A minibinder for a GNAT-family acetyltransferase

A site made of both helix and strand asks a binder to fit two kinds of surface at once, covering nonpolar side chains while accommodating the charges beside them. On this GNAT-family acetyltransferase from the Pseudomonas syringae group, helical leucines lay next to a strand bearing aromatic and acidic residues.

Target sequence: MLYRFQGRRQHVADFWMGVADGHHRQDIGDELLKELSATACRWMNVKRLELTVFVDNEPAIALYKKNGFFIEGTHRKFAYRDGEYIDAFSMAAVY

Starting minibinder, 65 residues: MEELPTLTFDEAEELARDIAERLRRKDPNPALVPAVMRDADGNSVLIIAYAEDGEIRVEVYRLRQ

Backbone model:
Amino acid sequence: MLYRFQGRRQHVADFWMGVADGHHRQDIGDELLKELSATACRWMNVKRLELTVFVDNEPAIALYKKNGFFIEGTHRKFAYRDGEYIDAFSMAAVY
Amino acid sequence: MEELPTLTFDEAEELARDIAERLRRKDPNPALVPAVMRDADGNSVLIIAYAEDGEIRVEVYRLRQ
């Protein structure tokens, strides 16, 4: 079965690696997201960038909000992890 | 850029894992951010940003089924 990468389908979550939880890595995560966004805007006529994040990934959520992402929805019981279901936020930046 | 390298969805997943594994050999907590989006023409595109050897690198690929 083909894996889908259209944010709203939530299949791209396997590609999201959280920002490293080391304190010195927070600045690197911000720079990465800025460069990713700049590349999308520069190379493509991108109106919207979407992502999915587990609701308990507070460092990533804070990083995304800092970089212009807004929570647009919640996918309840999105995944099964460590014996429990976990929700995920759908977030987007619109240009 | 008029022509991008093209990957299947499976190839893109494997690429992201391979990059992450390479980075982990140098840093147990690597910094890598992949994103999938649609451009204005409706093409699915993968953008991967990561830190390696003190530099920010960005790779762009077209995705196909």
């Amino acid at each position: 079965m083909l894996y889908r990468f259209q944010g709203r389908r939530q299949h791209v979550a396997d590609f999201w690696m959280g920002v490293a939880d080391g304190h010195h890595r927070q600045d690197i995560g911000d720079e990465l997201l800025k460069e990713l966004s700049a590349t999308a805007c520069r190379w493509m006529n991108v109106k919207r960038l979407e992502l999915t994040v587990f609701v308990d990934n507070e460092p990533a959520i804070a990083l995304y909000k800092k970089n212009g992402f807004f929570i647009e929805g919640t996918h309840r019981k999105f995944a099964y992890r460590d014996g429990e279901y976990i929700d995920a936020f759908s977030m987007a930046a619109v240009y | 850029m008029e022509e991008l390298p093209t990957l299947t969805f499976d190839e893109a997943e494997e690429l992201a894992r391979d990059i992450a594994e390479r980075l982990r050999r140098k840093d147990p907590n690597p910094a890598l951010v992949p994103a999938v989006m649609r451009d204005a023409d409706g093409n699915s595109v993968l953008i991967i940003a990561y830190a390696e050897d003190g530099e920010i690198r960005v790779e762009v690929y077209r995705l196909r089924q």

All structures and outcomes were computed, not measured, each effect being judged by comparing predicted interfaces. Every edit was made to the binder, and "the parent" means the best design at the time of a trial.

1. Tryptophan was put in place of Val58, a fourth-strand residue that rested on the target's helical Thr39. Of parent and variant, the better predicted binder was the parent. The variant could not be placed with confidence, so its contacts offered no explanation, although an indole may have been too bulky beside the helix.

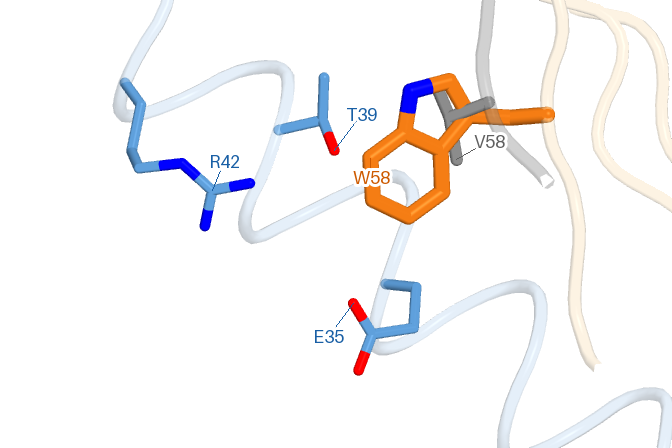
Tryptophan in place of Val58 near target Glu35, Thr39 and Arg42, with the old side chain gray, the new one orange and target residues blue. In every panel, a dashed line is a polar contact in that particular model; the text counts only contacts that most of the models share.

2. Lysines were put in place of Glu13 and Gln65. The former, in the first helix, lay near the like charge of target Asp14; the latter had no steady partner. The variant was predicted to lower affinity. Its pose was uncertain, leaving unexplained why an apparently sensible charge reversal, combined with the terminal edit, did not help.

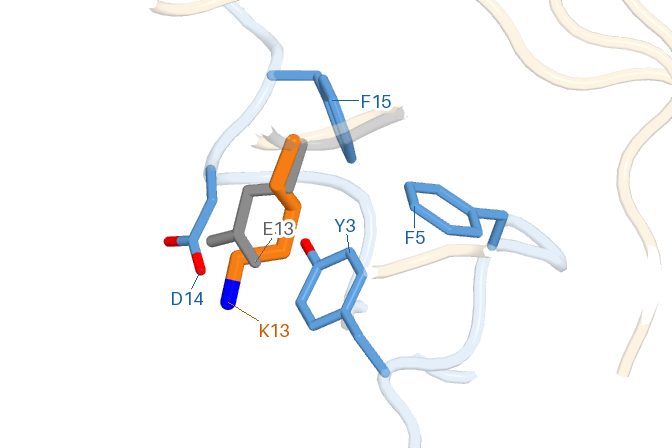
Lysine in place of Glu13, laid onto the parent's pose, with target Tyr3, Phe5, Asp14 and Phe15.

3. Glycines were put in place of Pro34 and Met37 in the second strand. The proline had touched target Phe15 and Trp16, and the methionine target Ala40, Met44, Val46 and Leu49. This variant was predicted to bind more tightly and became the parent. The glycines made only faint contact, but the pose shifted: binder Leu4, Glu13 and Val33 reached target Trp43, Leu2 and Phe15, respectively, while binder Ala49 drew back from target Leu32 and Leu36. Shedding bulk, or restoring the backbone NH that proline lacks, may have let the strand settle differently.

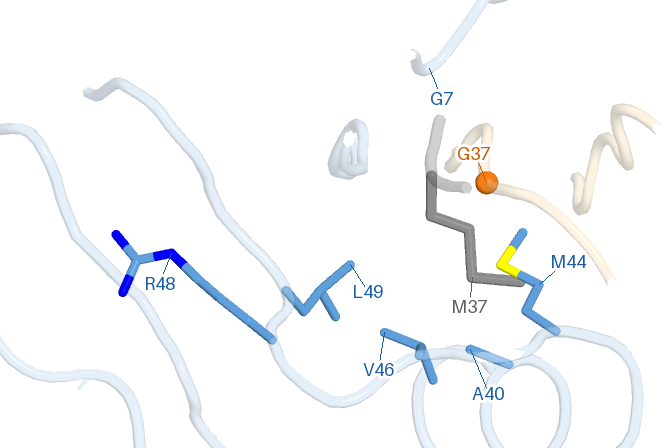
Glycine in place of Met37, with target Ala40, Met44, Val46 and Leu49.

4. Tyrosine was put in place of Leu32, lysine in place of Val36 and proline in place of Ala40. In the second strand, the leucine had grazed target Trp16 and Leu32 and the valine had met target Phe5; the loop alanine had brushed target Asn45. The modelled interaction was essentially undisturbed, and the parent stayed. Binder Tyr32 and Lys36 formed backbone hydrogen bonds with target Gly18 and Asp14, perhaps offset by binder Glu13 leaving target Leu2.

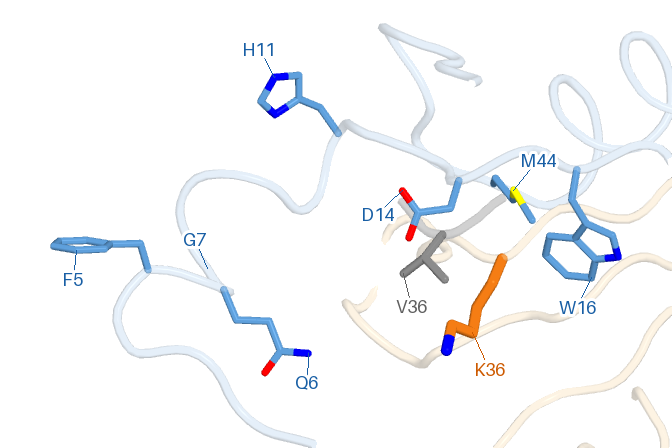
Lysine in place of Val36, with target Phe5, Asp14 and Trp16.

5. Methionine was put in place of Leu32, which had skimmed target Trp16 and Leu32, and alanine in place of Val36, the neighbor of target Phe5. The binder's predicted hold was about the same, and neither edit was kept. Both new residues made only glancing contact, while binder Val33 gained target Trp16. Neither original side chain seemed essential in this parent.

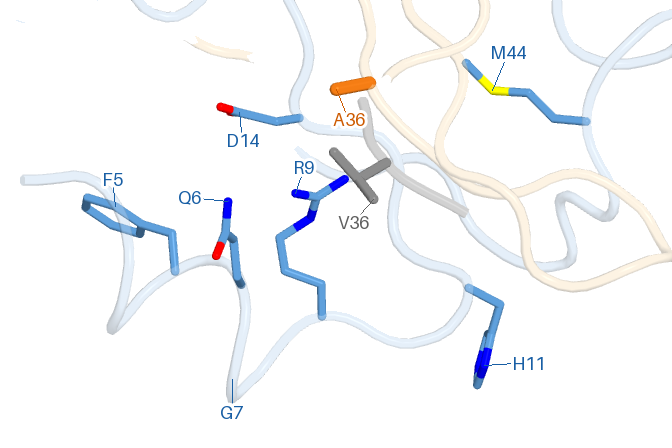
Alanine in place of Val36, with target Phe5, Asp14 and Met44.

6. Glutamine was put in place of Phe9, a first-helix residue just within reach of target Leu2. Against the parent, the edit was predicted to leave binding much as it was, and it was dropped. The glutamine leaned on target Leu2 as binder Glu13 let go, suggesting an even exchange at the periphery.

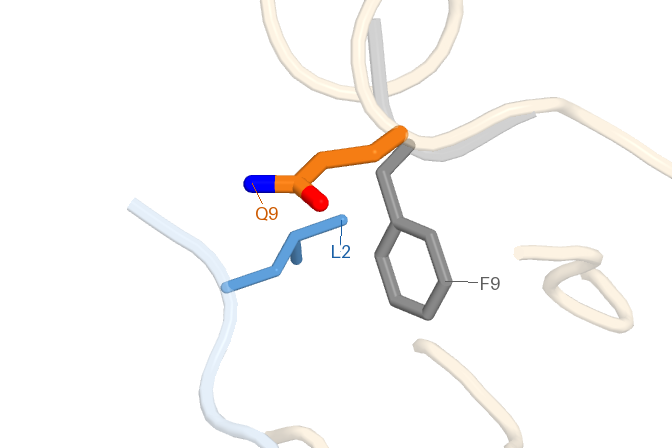
Glutamine in place of Phe9 near target Leu2, with the parent laid onto the new pose.

7. Arginines were put in place of Pro30, a loop residue grazing target Gly18, and Ala35, which lay in the second strand against target Leu36. Of the two designs, the parent was by far the better predicted binder. No reliable pose emerged. A long, charged side chain probably suited the alanine's nonpolar surroundings poorly, though the loop edit could also have been responsible.

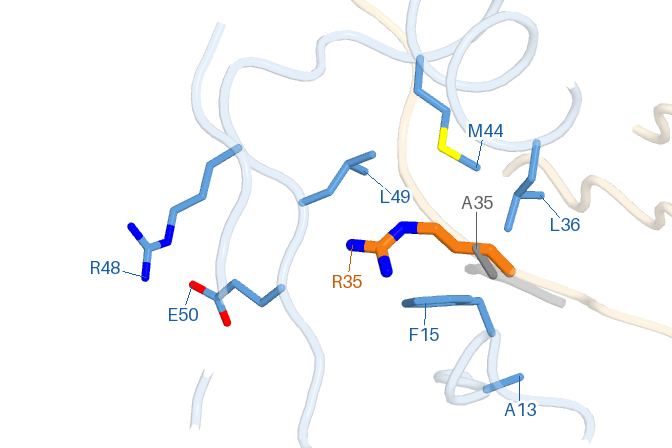
Arginine in place of Ala35, with target Phe15, Leu36, Met44 and Leu49.

8. Proline was put in place of Ser44, a third-strand residue without lasting target contact. The variant was classed as preserving predicted affinity and was not adopted. Proline likewise stayed clear of the target, and its backbone constraint was apparently tolerated there.

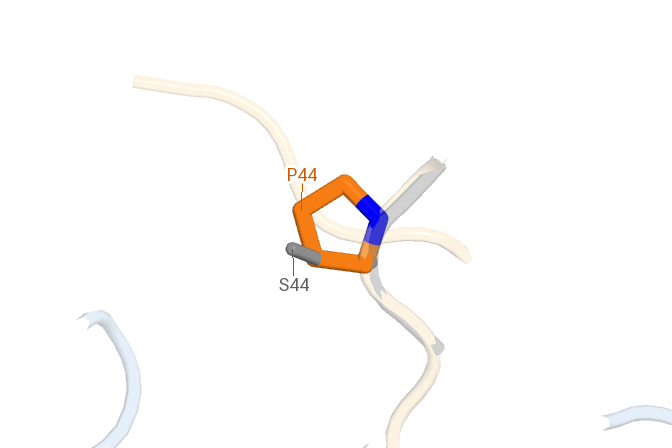
Proline in place of Ser44, with the parent laid onto the new pose and no target residue close enough to draw.

9. Methionine was put in place of Val33, which projected from the second strand onto target Phe15, Leu32 and Leu36. Tighter binding was predicted, and the variant became the parent. The methionine lay against target Gly29, Leu32 and Leu33, while binder Glu13 lost target Leu2. A longer, flexible side chain plausibly reached the space that glycine leaves on a helix surface.

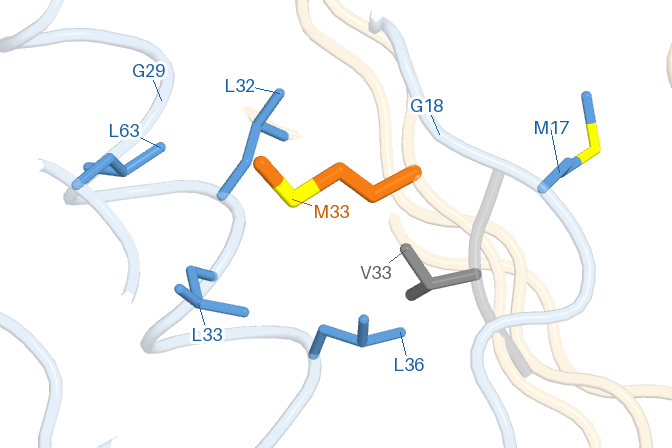
Methionine in place of Val33, with target Gly29, Leu32, Leu33 and Leu36.

10. Valine was put in place of Ala49, which scarcely reached target Leu32 and Leu36 from the third strand. The edit left the computed interaction about as strong, and alanine stayed. Valine engaged both leucines and target Glu35, which binder Val58 also reached. The contacts did not explain why fuller packing brought no gain.

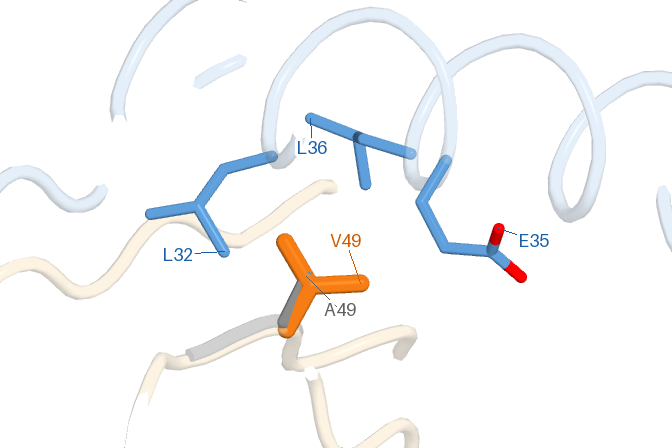
Valine in place of Ala49, with target Leu32, Glu35 and Leu36.

11. Isoleucine was put in place of Met33, the partner of target Gly29, Leu32 and Leu33. The variant's predicted hold was weaker, so methionine remained. Isoleucine kept both leucines and added target Phe15, Met17 and Leu36 but missed Gly29, and binder Val36 and Leu46 lost target Trp16. Since valine had also fared worse than methionine, the position seemed to prefer reach to branching near the backbone.

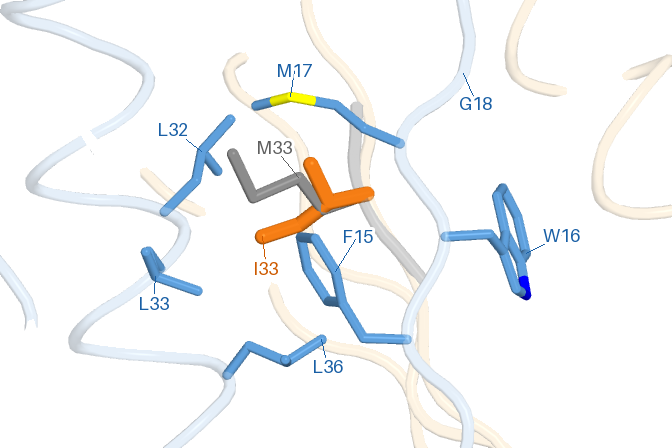
Isoleucine in place of Met33, with target Phe15, Met17, Leu32, Leu33 and Leu36.

12. Aspartate was put in place of Asn29, a loop residue with no persistent partner. The edit was predicted to leave the binder about equal to the parent and was not retained. A hydrogen bond involving backbone formed with target Arg25, but such bonds may be worth little where water competes for them.

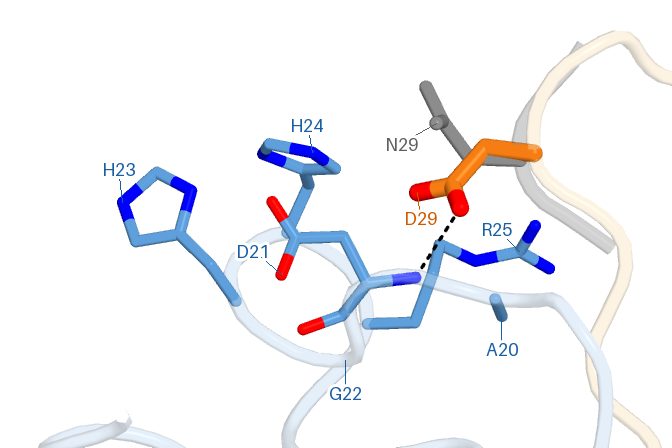
Aspartate in place of Asn29, with target His23, His24 and Arg25.

13. Alanine was put in place of Pro30, isoleucine in place of Ala31 and proline in place of Ala40. These loop residues had made only light contact: the first with target Val19, the second with target Val19, Ile28 and Leu32, and the third with target Asn45. Of the two designs, the variant was by far the better predicted binder, and it became the parent. Binder Ile31 nestled among target Met17, Val19, His24 and Leu32, while the other new residues stayed marginal. Binder Leu32 replaced Val36 and Leu46 against target Trp16, binder Ala49 regained target Leu36, and the salt bridge from binder Asp27 to target Arg25 disappeared. Burial of the isoleucine was a plausible cause, but no edit was tested alone.

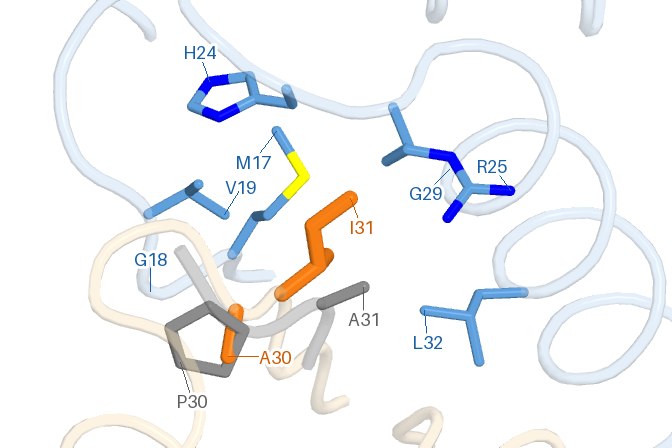
Isoleucine in place of Ala31 and alanine in place of Pro30, with target Met17, Val19, His24 and Leu32.

14. Isoleucine was put in place of Leu32, which lay against target Trp16 and shared a backbone hydrogen bond with target Gly18. The variant was predicted to preserve affinity, and leucine stayed. Isoleucine maintained both interactions and also pressed against that glycine, so similar nonpolar bulk appeared sufficient.

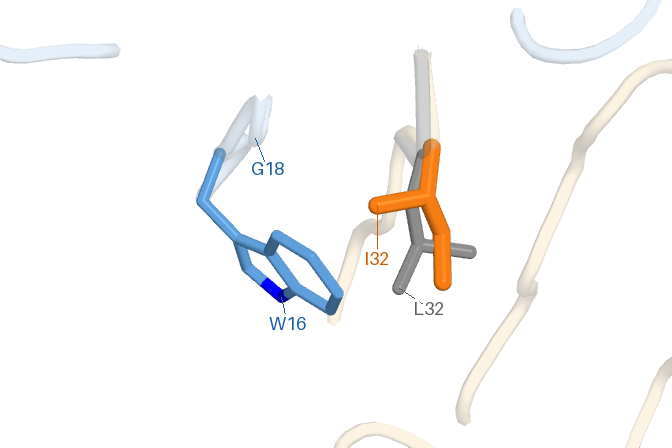
Isoleucine in place of Leu32, with target Trp16 and Gly18.

15. Tyrosine was put in place of Val36, threonine in place of Ile47 and leucine in place of Tyr50. The valine's backbone had bonded to target Asp14. In the third strand, the isoleucine had covered target Leu36, Thr39, Ala40 and Met44, and the tyrosine had grazed target Leu32. Far looser binding was predicted, and the parent stayed. The backbone bond survived, but binder Thr47 lost target Ala40 and Met44, and binder Ile31 traded target Val19 and His24 for Ile28. Although binder Ala49 and Ala51 gained target Leu32, a smaller, polar residue on the nonpolar helix face may have been costly; its share could not be separated.

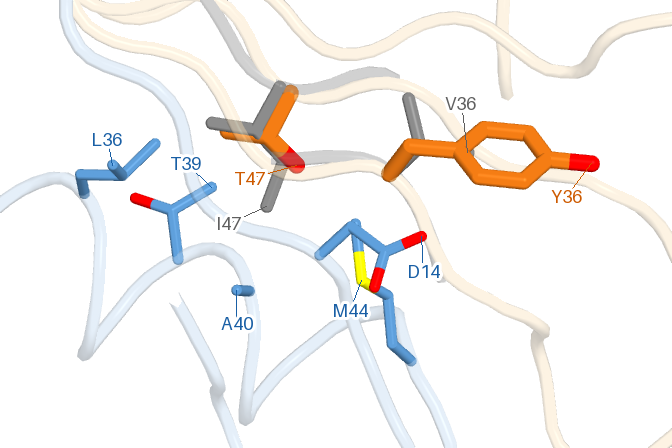
Threonine in place of Ile47 and tyrosine in place of Val36, with target Asp14, Leu36, Thr39, Ala40 and Met44.

16. Leucine was put in place of Ala35, whose methyl group met target Leu36. The modelled interaction was severely undermined, and alanine stayed. Leucine added target Ala13, Asp14, Phe15, Met44 and Leu49, and the salt bridge to target Arg25 returned, but binder Ile31 lost target Met17 and His24. The larger side chain probably acted as a wedge, spoiling the fit nearby.

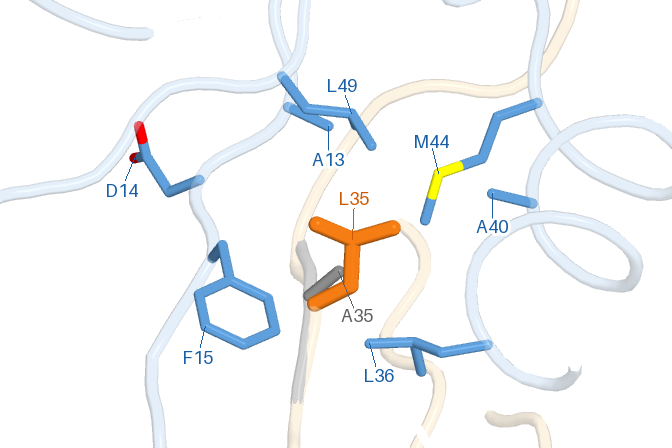
Leucine in place of Ala35, with target Ala13, Phe15, Leu36, Met44 and Leu49.

17. Alanine was put in place of Leu32, the partner of target Trp16 and Gly18. The binder's predicted hold was far weaker, and the edit was discarded. Alanine kept the backbone bond but touched target Val19 instead of Trp16, and binder Ile31 lost target Val19 and His24. New contacts from binder Leu23, Ala30 and Val36 to target Val19, Ala20 and Trp16, respectively, did not compensate. Because tyrosine, methionine and isoleucine had been tolerated, the first two in an earlier parent, bulk seemed to matter more than exact shape.

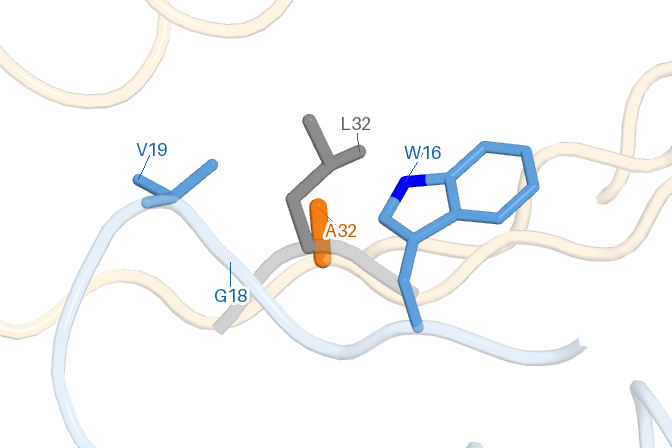
Alanine in place of Leu32, with target Trp16, Gly18 and Val19.

18. Phenylalanine was put in place of loop residue Leu4, tryptophan in place of Ala35 and alanine in place of third-strand Val45. These had touched target Trp43, Leu36 and Met44, respectively. Against the parent, the edits were predicted to make a far poorer binder, and none was kept. The pose shifted, with the tryptophan spanning target Ala13, Leu36, Met44, Val46 and Leu49. Binder Ala45 kept its partner, but Phe4 ceded target Trp43 to binder Met1. The backbone bond to target Gly18 broke, and binder Ile31 again lost target Val19 and His24. Crowding by tryptophan would fit the other enlargements at that position, though it was not isolated here.

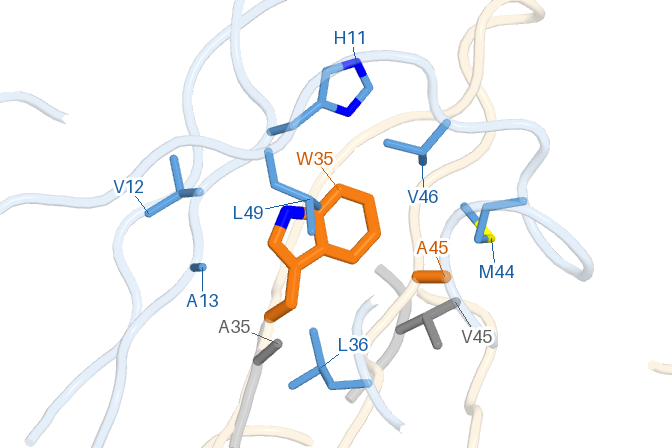
Tryptophan in place of Ala35 and alanine in place of Val45, with target Ala13, Leu36, Met44, Val46 and Leu49.

The best design came from trial 13 and was predicted, with a confident interface, to bind far better than the start. It carried Gly34 and Gly37 from trial 3, Met33 from trial 9, and the later Ala30, Ile31 and Pro40.

Final sequence: MEELPTLTFDEAEELARDIAERLRRKDPNAILMGAVGRDPDGNSVLIIAYAEDGEIRVEVYRLRQ

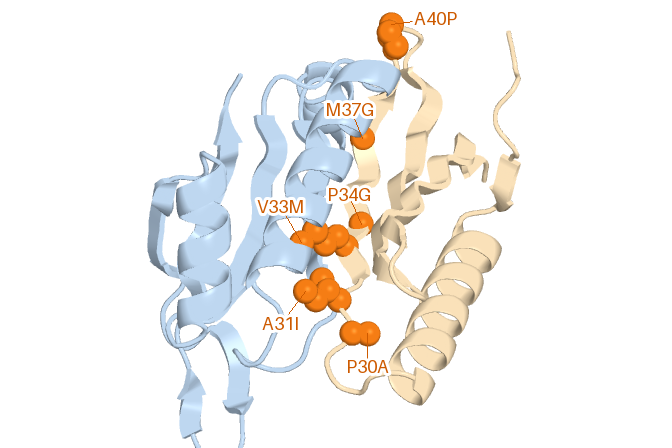
The final complex, with the target pale blue, the binder pale orange and side chains that differ from the start as orange spheres.

The predictions favored a binder that paired with the target's strand while covering its helix with nonpolar side chains. The backbones of binder Leu32, Gly34 and Val36 bonded to target Gly18, Trp16 and Asp14, and that of binder Arg38 to the target's loop at Asn45. Around this pairing, the preferred binder had a branched hydrophobe at 31, a sizeable side chain at 32, a flexible methionine at 33, a small alanine at 35, and glycines, tested only together, at 34 and 37. Binder Ile47, supported by Leu4, Val45, Ala49, Ile56, Val58 and Val60, covered the target from Glu31 to Met44.

The predictions disfavored enlarging binder position 35, trimming 32 to alanine, branching at 33, tryptophan at 58 and, less certainly, polarity at 47. Added charges brought no evident benefit, and extra contacts did not rescue variants in which binder Ile31 slipped from its seat among target Met17, Val19 and His24.